# Designing an antibody Fv against peptidyl-prolyl cis-trans isomerase C

The target is peptidyl-prolyl cis-trans isomerase C from Gammaproteobacteria: MEIRHILLHTPLLVEPIIKNLEEGADFAQLAQEHSACPSAKDGGKLGNMSEQDFPAEIKEALESAPLGTVVGPIETHHGIHILRKDNRS

The starting Fv, numbered sequentially along each chain: VH: EVQLVQSGAEVKKPGESLKISCKGSGYTFTSYYVGWVRQMPGKGLEWMGDIFSFFGLIYYSEKFKVQVTISADKSISTAYLQWSSLKASDTAMYYCARGKPFGSPGVDYWGQGTLVTVSS VL: DIVMTQTPLSLSVTPGQPASISCRSSQSLVNLKGKTLLHWYLQKPGQSPQLLIYEVSNRFEGVPDRFSGSGSGTDFTLKISRVEAEDVGVYYCMQNHRSPITFGQGTKVEIK

Folding the sequences together gives this model.
Amino acid sequence: MEIRHILLHTPLLVEPIIKNLEEGADFAQLAQEHSACPSAKDGGKLGNMSEQDFPAEIKEALESAPLGTVVGPIETHHGIHILRKDNRS
Amino acid sequence: EVQLVQSGAEVKKPGESLKISCKGSGYTFTSYYVGWVRQMPGKGLEWMGDIFSFFGLIYYSEKFKVQVTISADKSISTAYLQWSSLKASDTAMYYCARGKPFGSPGVDYWGQGTLVTVSS
Amino acid sequence: DIVMTQTPLSLSVTPGQPASISCRSSQSLVNLKGKTLLHWYLQKPGQSPQLLIYEVSNRFEGVPDRFSGSGSGTDFTLKISRVEAEDVGVYYCMQNHRSPITFGQGTKVEIK
Repeated sequence: MEIRHILLHTPLLVEPIIKNLEEGADFAQLAQEHSACPSAKDGGKLGNMSEQDFPAEIKEALESAPLGTVVGPIETHHGIHILRKDNRS
Repeated sequence: EVQLVQSGAEVKKPGESLKISCKGSGYTFTSYYVGWVRQMPGKGLEWMGDIFSFFGLIYYSEKFKVQVTISADKSISTAYLQWSSLKASDTAMYYCARGKPFGSPGVDYWGQGTLVTVSS
Repeated sequence: DIVMTQTPLSLSVTPGQPASISCRSSQSLVNLKGKTLLHWYLQKPGQSPQLLIYEVSNRFEGVPDRFSGSGSGTDFTLKISRVEAEDVGVYYCMQNHRSPITFGQGTKVEIK
């Protein structure tokens, strides 16, 4: 399963970014512009992942989400996480 | 059962390198962050930083940012804390602890501690 | 950084009497789901810290019901209804809402 990710340090960007994504904005471009995670340089791409490696809360949210839909916001002390489940490449 | 087992006590001289370990068992290692906590003799607890292996996220408290390196090897469920050049002021007890990033109960299990003594 | 401030820093208690420890945060600890990420730990002499109370008021498994937590906003309290000899140690509040994770200074509880 391929997953893209955006980490935001401010809640102020959460609604605008989610709305842009729901309106069809390029996730990879928004990740490059706004994400604080090292994956930002790869358009938020986390690579192919085994489901056994997923944190339980993320796994539950991704299992219920259609491909290409936004999952989140999900909060940790690192910031606010926005995810999208993509087709395998 | 959840356990965090740390490497044994270390006696070092200033300028030497050191890498200590924290092995987690009884849980999915990538589902939790692992933090490192310093306790200087007779002092309180200081969060040094943490690693959340699922996203490849490493956070350093500003105080420790250039002094230590935090890493993990998820294939053996082990987090590491390392110094390239120890100072006498690094003499302390070092704990690892796991934390649940999404939800309750947060930081719940701690390792037994690794005493690091740095003296000439 | 979110500063966590404990009072008192030291507490000497007659066995069987109550104890109360205050913790204040410099910022709100409420996350997007409405949870307040304030936790309490006990470090007994010679031991690792152990979780007592998570998210203000929830006792961790195995923690006696004489320990209770309360608070709202930025002001939090840990209470021990009847202090026992095994409760001796240093109590810390901690927040994991924002990086860096921060602890209070600690409150040393002793039996007099």

Every structure and binding outcome here is a computational prediction, and none comes from an experiment.

## 1. Light-chain L32→Y

Problem: Does light-chain L32→Y favour binding or disfavour it?

Solution: Neither, the prediction suggests. Leucine rests against target P73, E75 and I80, while tyrosine rests against I74 and E75. Both hydrogen-bond to E75 through their backbone. This looks like an even trade, and the starting design remains the parent.

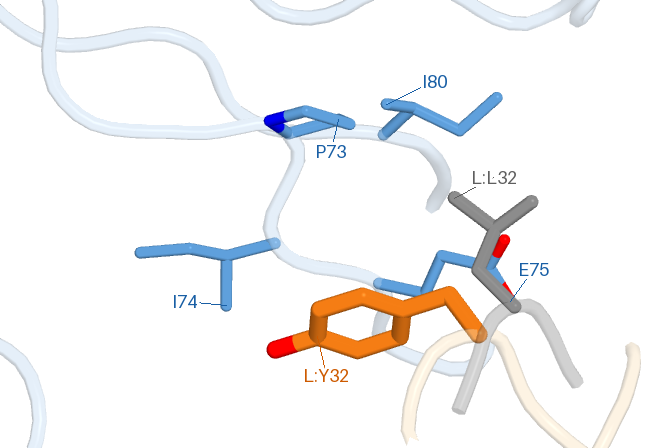
Light-chain L32→Y, with the old side chain gray, the new one orange, and target P73, I74, E75 and I80 blue. These views use one predicted model apiece and draw its polar contacts as dashes; the text goes by what most predictions agree on, which may be fewer bonds.

## 2. Heavy-chain P101→M

Problem: Would heavy-chain P101→M likely compromise the binder's hold on the target?

Solution: Unlikely; the hold is predicted to tighten. In CDR-H3, proline only grazes target E75 and T76, whereas methionine lies against T76, H77 and H78. The reach of this flexible, nonpolar side chain apparently outweighs the loss of a hydrogen bond from heavy-chain S31 and of packing by heavy-chain F52. This variant becomes the parent.

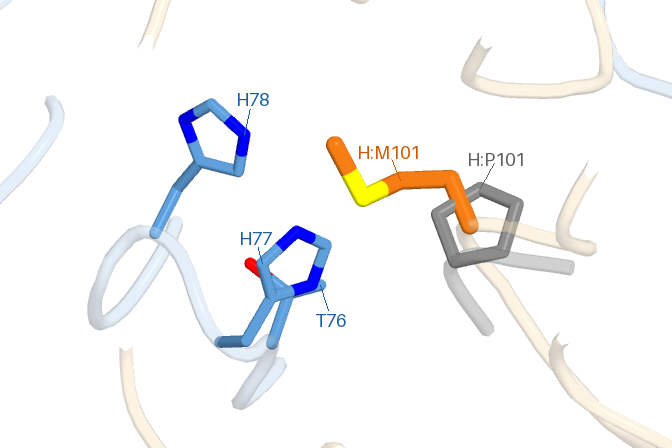
Heavy-chain P101→M beside target T76, H77 and H78.

## 3. Heavy-chain Y33→N

Problem: How does heavy-chain Y33→N affect affinity for the target?

Solution: Predicted affinity decreases sharply. The CDR-H1 tyrosine sits against target H77, a contact that small, polar asparagine probably cannot reproduce. The variant has no reliably modelled binding position, so its contacts are unknown. The parent stays.

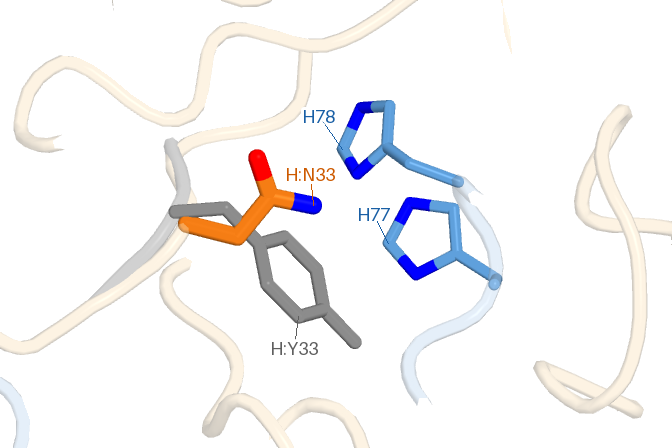
Heavy-chain Y33→N with target H77 and H78.

## 4. Heavy-chain D50→H/M101→S

Problem: Does heavy-chain D50→H/M101→S favour binding or disfavour it?

Solution: It strongly disfavours predicted binding. In the parent, D50 of CDR-H2 hydrogen-bonds to target H77 and H78, and M101 packs against both. Removing the carboxylate and shortening the methionine may leave these histidines poorly held, but the modelled complex is too uncertain to confirm this. Neither substitution is kept.

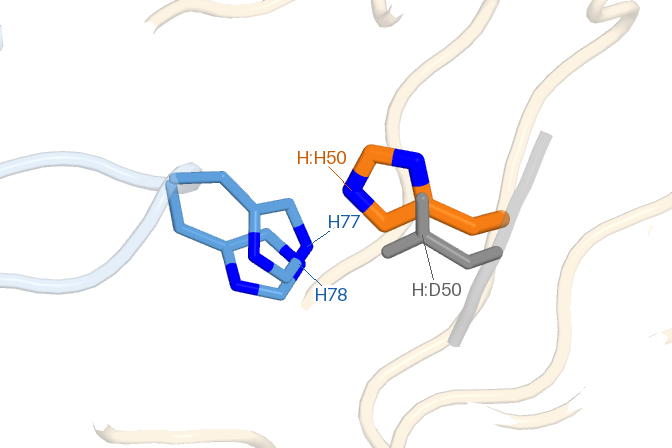
Heavy-chain D50→H near target H77 and H78.

## 5. Heavy-chain F55→N/G56→L

Problem: Is heavy-chain F55→N/G56→L likely to weaken the binder's hold?

Solution: Yes, severely, according to the prediction. F55 in CDR-H2 nestles among target H5, L46, H81 and L83, and asparagine retains only L46. Heavy-chain position 56 just brushes target P38 either way. Losing the aromatic ring is the likelier cause, although the pair does not isolate it. The parent stands.

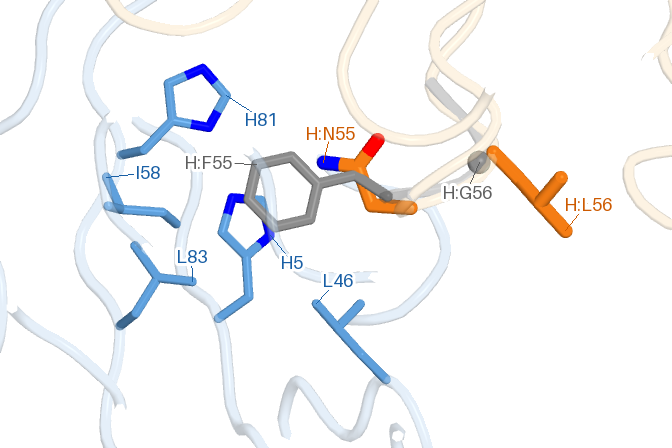
Heavy-chain F55→N/G56→L with target H5, L46, I58, H81 and L83.

## 6. Heavy-chain Y33→R/Y59→L

Problem: What does heavy-chain Y33→R/Y59→L do to affinity?

Solution: Computed affinity falls steeply. Y33 packs against target H77, while Y59 in CDR-H2 only skims H78. No dependable structure emerges for the variant. The result fits a need for the ring at heavy-chain position 33, though either substitution could contribute. Both are dropped.

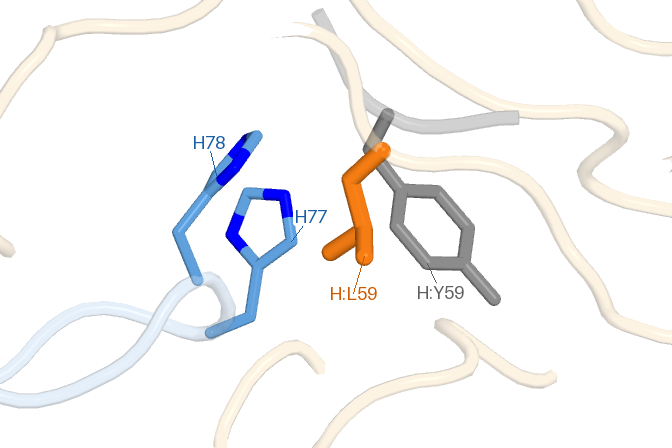
Heavy-chain Y59→L near target H77 and H78.

## 7. Heavy-chain Y59→W / light-chain N31→V

Problem: Does heavy-chain Y59→W / light-chain N31→V help binding or hinder it?

Solution: It hinders predicted binding. Tryptophan turns a glancing contact with target H78 into real packing, and the CDR-L1 valine, like the asparagine before it, hardly meets target E75. These contacts do not explain the decline. The parent is unchanged.

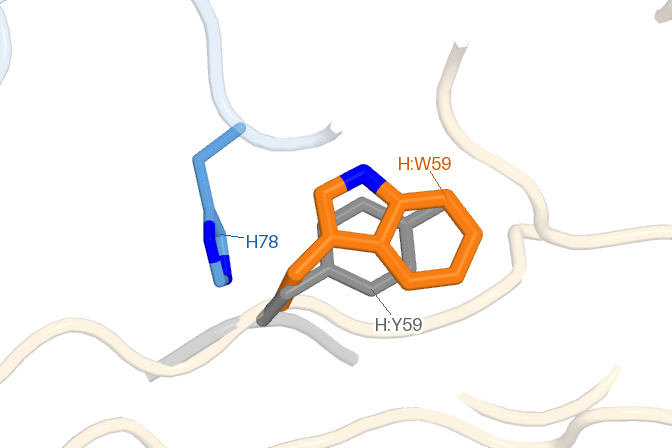
Heavy-chain Y59→W beside target H78.

## 8. Heavy-chain K100→N/M101→S

Problem: Would heavy-chain K100→N/M101→S compromise the hold on the target?

Solution: Yes, a looser hold is predicted. K100 forms a salt bridge with target E57, which neutral asparagine cannot make. Serine keeps methionine's contact with target T76 but loses H77 and H78, although heavy-chain F52 picks up H78. Lost charge and lost reach may both matter, and the parent stays.

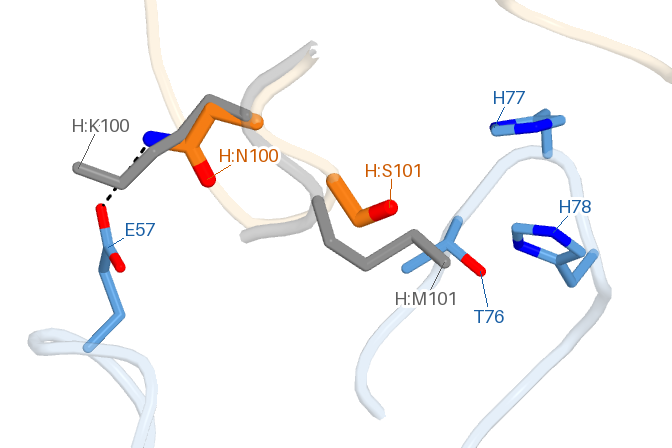
Heavy-chain K100→N/M101→S with target E57, T76, H77 and H78.

## 9. Light-chain H97→Y

Problem: What effect does light-chain H97→Y have on affinity?

Solution: The prediction shows no discernible effect. Histidine and tyrosine both merely skirt target E75, T76 and H77, so this CDR-L3 side chain probably contributes little in either form. The parent keeps its histidine.

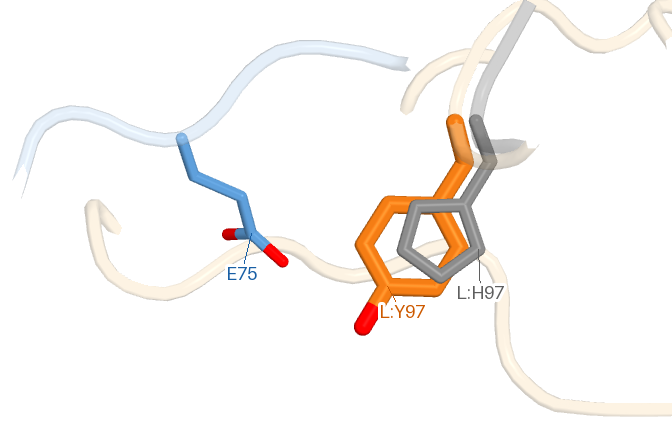
Light-chain H97→Y near target E75.

## 10. Heavy-chain D50→T / light-chain I101→Y

Problem: Does heavy-chain D50→T / light-chain I101→Y favour binding or disfavour it?

Solution: It heavily disfavours computed binding. Both original residues press against target H77, and D50 hydrogen-bonds to H77 and H78. Threonine lacks the carboxylate, and a tyrosine in CDR-L3 may crowd the site, but the variant cannot be placed on the target with confidence. It is discarded.

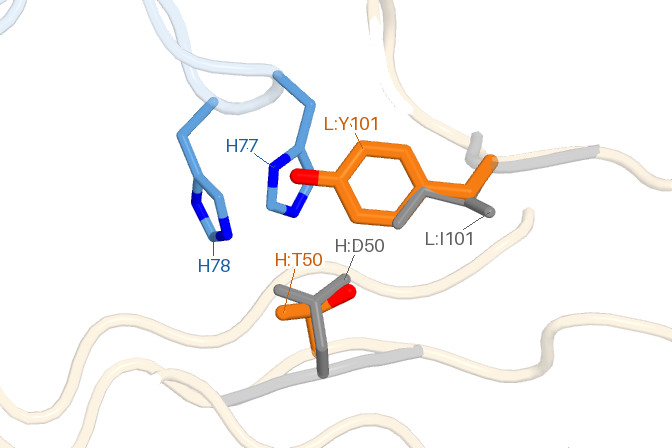
Heavy-chain D50→T / light-chain I101→Y laid onto the parent's pose, with target H77 and H78.

## 11. Heavy-chain F54→V

Problem: Would heavy-chain F54→V likely loosen the binder's grip?

Solution: Unlikely; the predicted grip stays about the same. This CDR-H2 phenylalanine covers target I3, M49, D53, F54 and P55, and valine keeps M49, D53 and F54. Other contacts shift in both directions, with heavy-chain F52 gaining target T76 and H77 as heavy-chain M101 loses T76. The ring seems dispensable, but with no gain the parent stays.

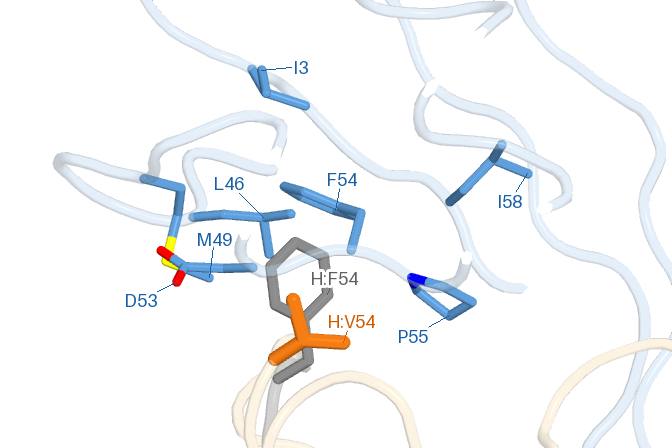
Heavy-chain F54→V among target I3, M49, D53, F54 and P55.

## 12. Heavy-chain F54→Y

Problem: How does affinity respond to heavy-chain F54→Y?

Solution: Modelled affinity decreases. Tyrosine holds on to target M49, F54 and P55 but loses I3 and D53. Valine also sheds contacts and pays no penalty, so the trouble may be fitting a longer, hydroxyl-tipped ring against this largely nonpolar patch. The substitution is not kept.

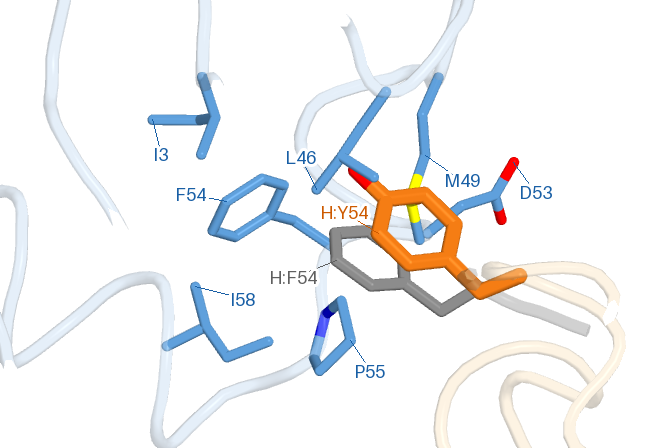
Heavy-chain F54→Y among target I3, M49, D53, F54 and P55.

## 13. Heavy-chain M101→I / light-chain R98→T

Problem: Is binding favoured or disfavoured by heavy-chain M101→I / light-chain R98→T?

Solution: It is predicted to be disfavoured. Methionine's packing against target T76, H77 and H78 gives way to faint contact with E75 and T76. Light-chain position 98 only grazes target H77, before and after. Branched isoleucine may lack the necessary reach, though losing the arginine could also count. The parent stands.

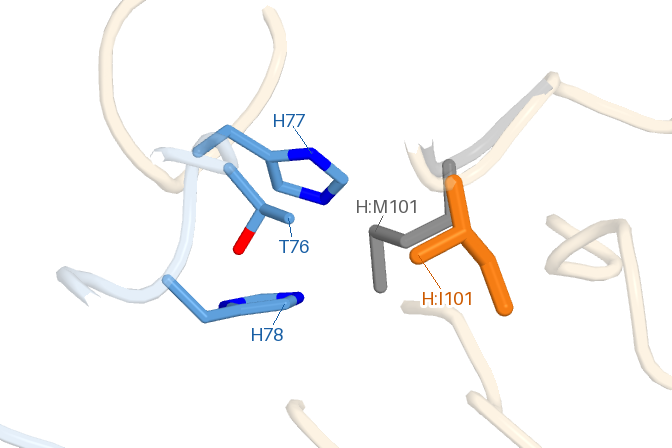
Heavy-chain M101→I beside target T76, H77 and H78.

## 14. Heavy-chain T30→E

Problem: Is heavy-chain T30→E likely to compromise the hold?

Solution: Yes, the hold is expected to weaken. The CDR-H1 threonine hydrogen-bonds to the backbone of target D53, whereas glutamate finds no lasting contact. It lacks threonine's hydroxyl, and its charge may be unwelcome near an aspartate. Threonine is retained.

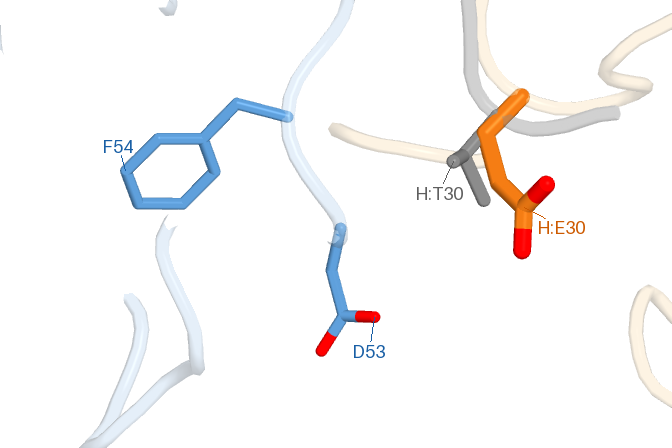
Heavy-chain T30→E near target D53 and F54.

## 15. Heavy-chain I58→T

Problem: What is the effect of heavy-chain I58→T on affinity?

Solution: Predicted affinity is essentially unchanged. The CDR-H2 isoleucine scarcely reaches target H78, and threonine makes no persistent contact, so there is probably little to lose here. The parent carries on.

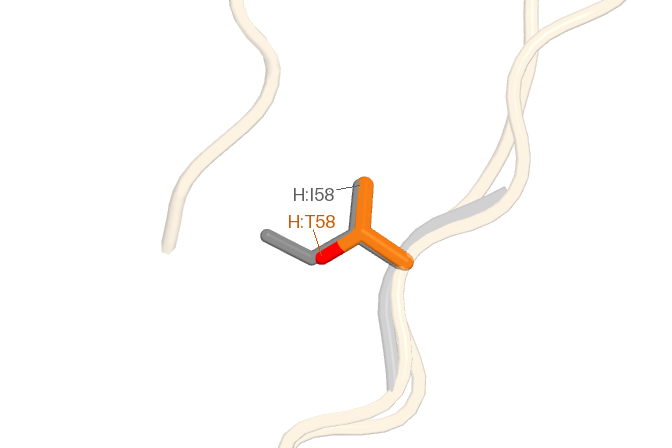
Heavy-chain I58→T, with no target residue close enough to draw.

## 16. Heavy-chain S31→N/F54→L

Problem: Does heavy-chain S31→N/F54→L favour binding or disfavour it?

Solution: It favours predicted binding. Asparagine rests on target P55 as serine does, and leucine keeps only target M49 and F54. Nearby, heavy-chain F55 trades target L83 for F54, and heavy-chain T30 loses its hydrogen bond. The contacts offer no clear reason for the gain. Leucine may let the loop settle more comfortably, but neither substitution can claim the credit alone. Both enter the new parent.

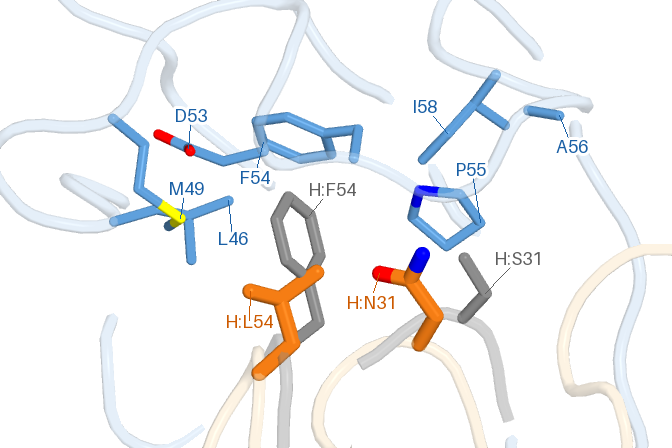
Heavy-chain S31→N/F54→L with target M49, D53, F54 and P55.

## 17. Light-chain L32→Y/N96→K

Problem: Would light-chain L32→Y/N96→K likely compromise the binder's hold?

Solution: Unlikely; the modelled hold tightens. Tyrosine keeps leucine's packing and backbone hydrogen bond with target E75, and adds packing against I74 and a hydrogen bond to the E75 backbone. Light-chain position 96 just brushes target H77 either way. The extra bond may help, but L32→Y alone is neutral in variant 1, so the gain may depend on the lysine or the intervening heavy-chain changes. The pair is carried forward.

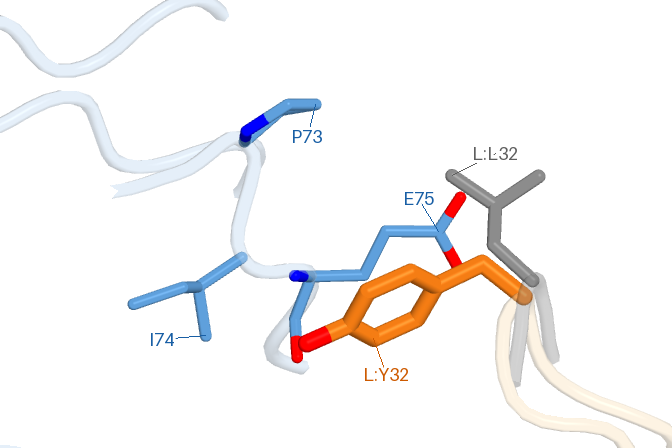
Light-chain L32→Y beside target P73, I74 and E75.

## 18. Heavy-chain Y59→S/G103→F

Problem: How does heavy-chain Y59→S/G103→F affect affinity?

Solution: Computed affinity decreases. The new CDR-H3 phenylalanine packs against target E57 and I58, where glycine hardly meets E57, and heavy-chain position 59 stays at the fringe of target H78. However, light-chain S99 loses its hydrogen bond to the target H77 backbone. The added bulk may shift the interface, or removing Y59 may carry its own cost. The parent stays.

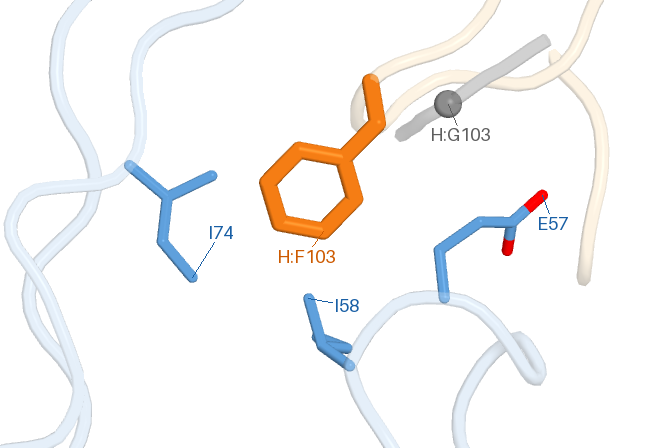
Heavy-chain G103→F with target E57, I58 and I74.

## What this target wants from a binder

The best design is variant 17, which carries heavy-chain S31→N/F54→L/P101→M and light-chain L32→Y/N96→K. Its predicted binding is far better than the starting design's, and its interface is modelled with confidence.

Its sequence: VH: EVQLVQSGAEVKKPGESLKISCKGSGYTFTNYYVGWVRQMPGKGLEWMGDIFSLFGLIYYSEKFKVQVTISADKSISTAYLQWSSLKASDTAMYYCARGKMFGSPGVDYWGQGTLVTVSS VL: DIVMTQTPLSLSVTPGQPASISCRSSQSLVNYKGKTLLHWYLQKPGQSPQLLIYEVSNRFEGVPDRFSGSGSGTDFTLKISRVEAEDVGVYYCMQKHRSPITFGQGTKVEIK

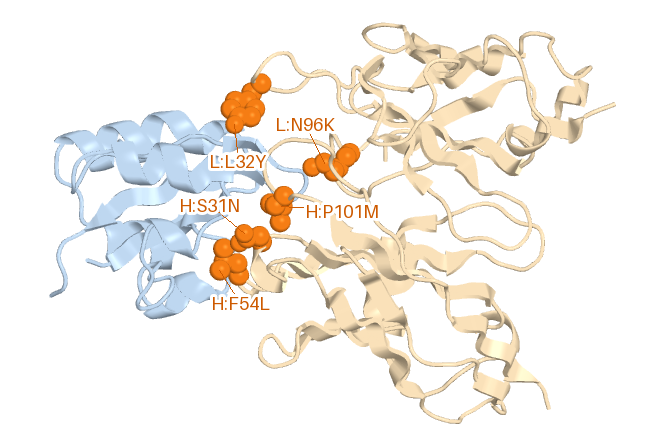
The final complex, with the target pale blue, the binder pale orange and the side chains that differ from the start as orange spheres.

The predictions favour surrounding target H77 and H78. On the heavy chain, that means a hydrogen-bonding carboxylate at 50, an aromatic ring at 33, and a long, flexible, nonpolar side chain at 101, where methionine is the only substitution to improve the prediction on its own. Light-chain S99 adds a hydrogen bond to the H77 backbone, and light-chain I101 packs against the same histidine.

They also favour nonpolar cover for the neighbouring surface. Heavy-chain F55 sets its ring against target H5, L46, F54 and H81. Heavy-chain F102 meets target P55, I58, I74, T76 and H81, and heavy-chain L57 meets L7, C37 and H78, though no variant tests these two. Heavy-chain position 54 accepts phenylalanine, valine or, alongside S31→N, leucine.

The target's glutamates take positive partners in the model: heavy-chain K100 pairs with E57 and light-chain R98 with E75, which also hydrogen-bonds to light-chain Y32.

On the heavy chain, the predictions argue against asparagine at 33, tyrosine at 54 and glutamate at 30. With less certainty, because the evidence comes from paired substitutions, they discourage replacing D50, F55, Y59, K100 or M101. Nor do they reward bulk for its own sake: the variants carrying heavy-chain W59 or F103 gain packing and still lose predicted affinity.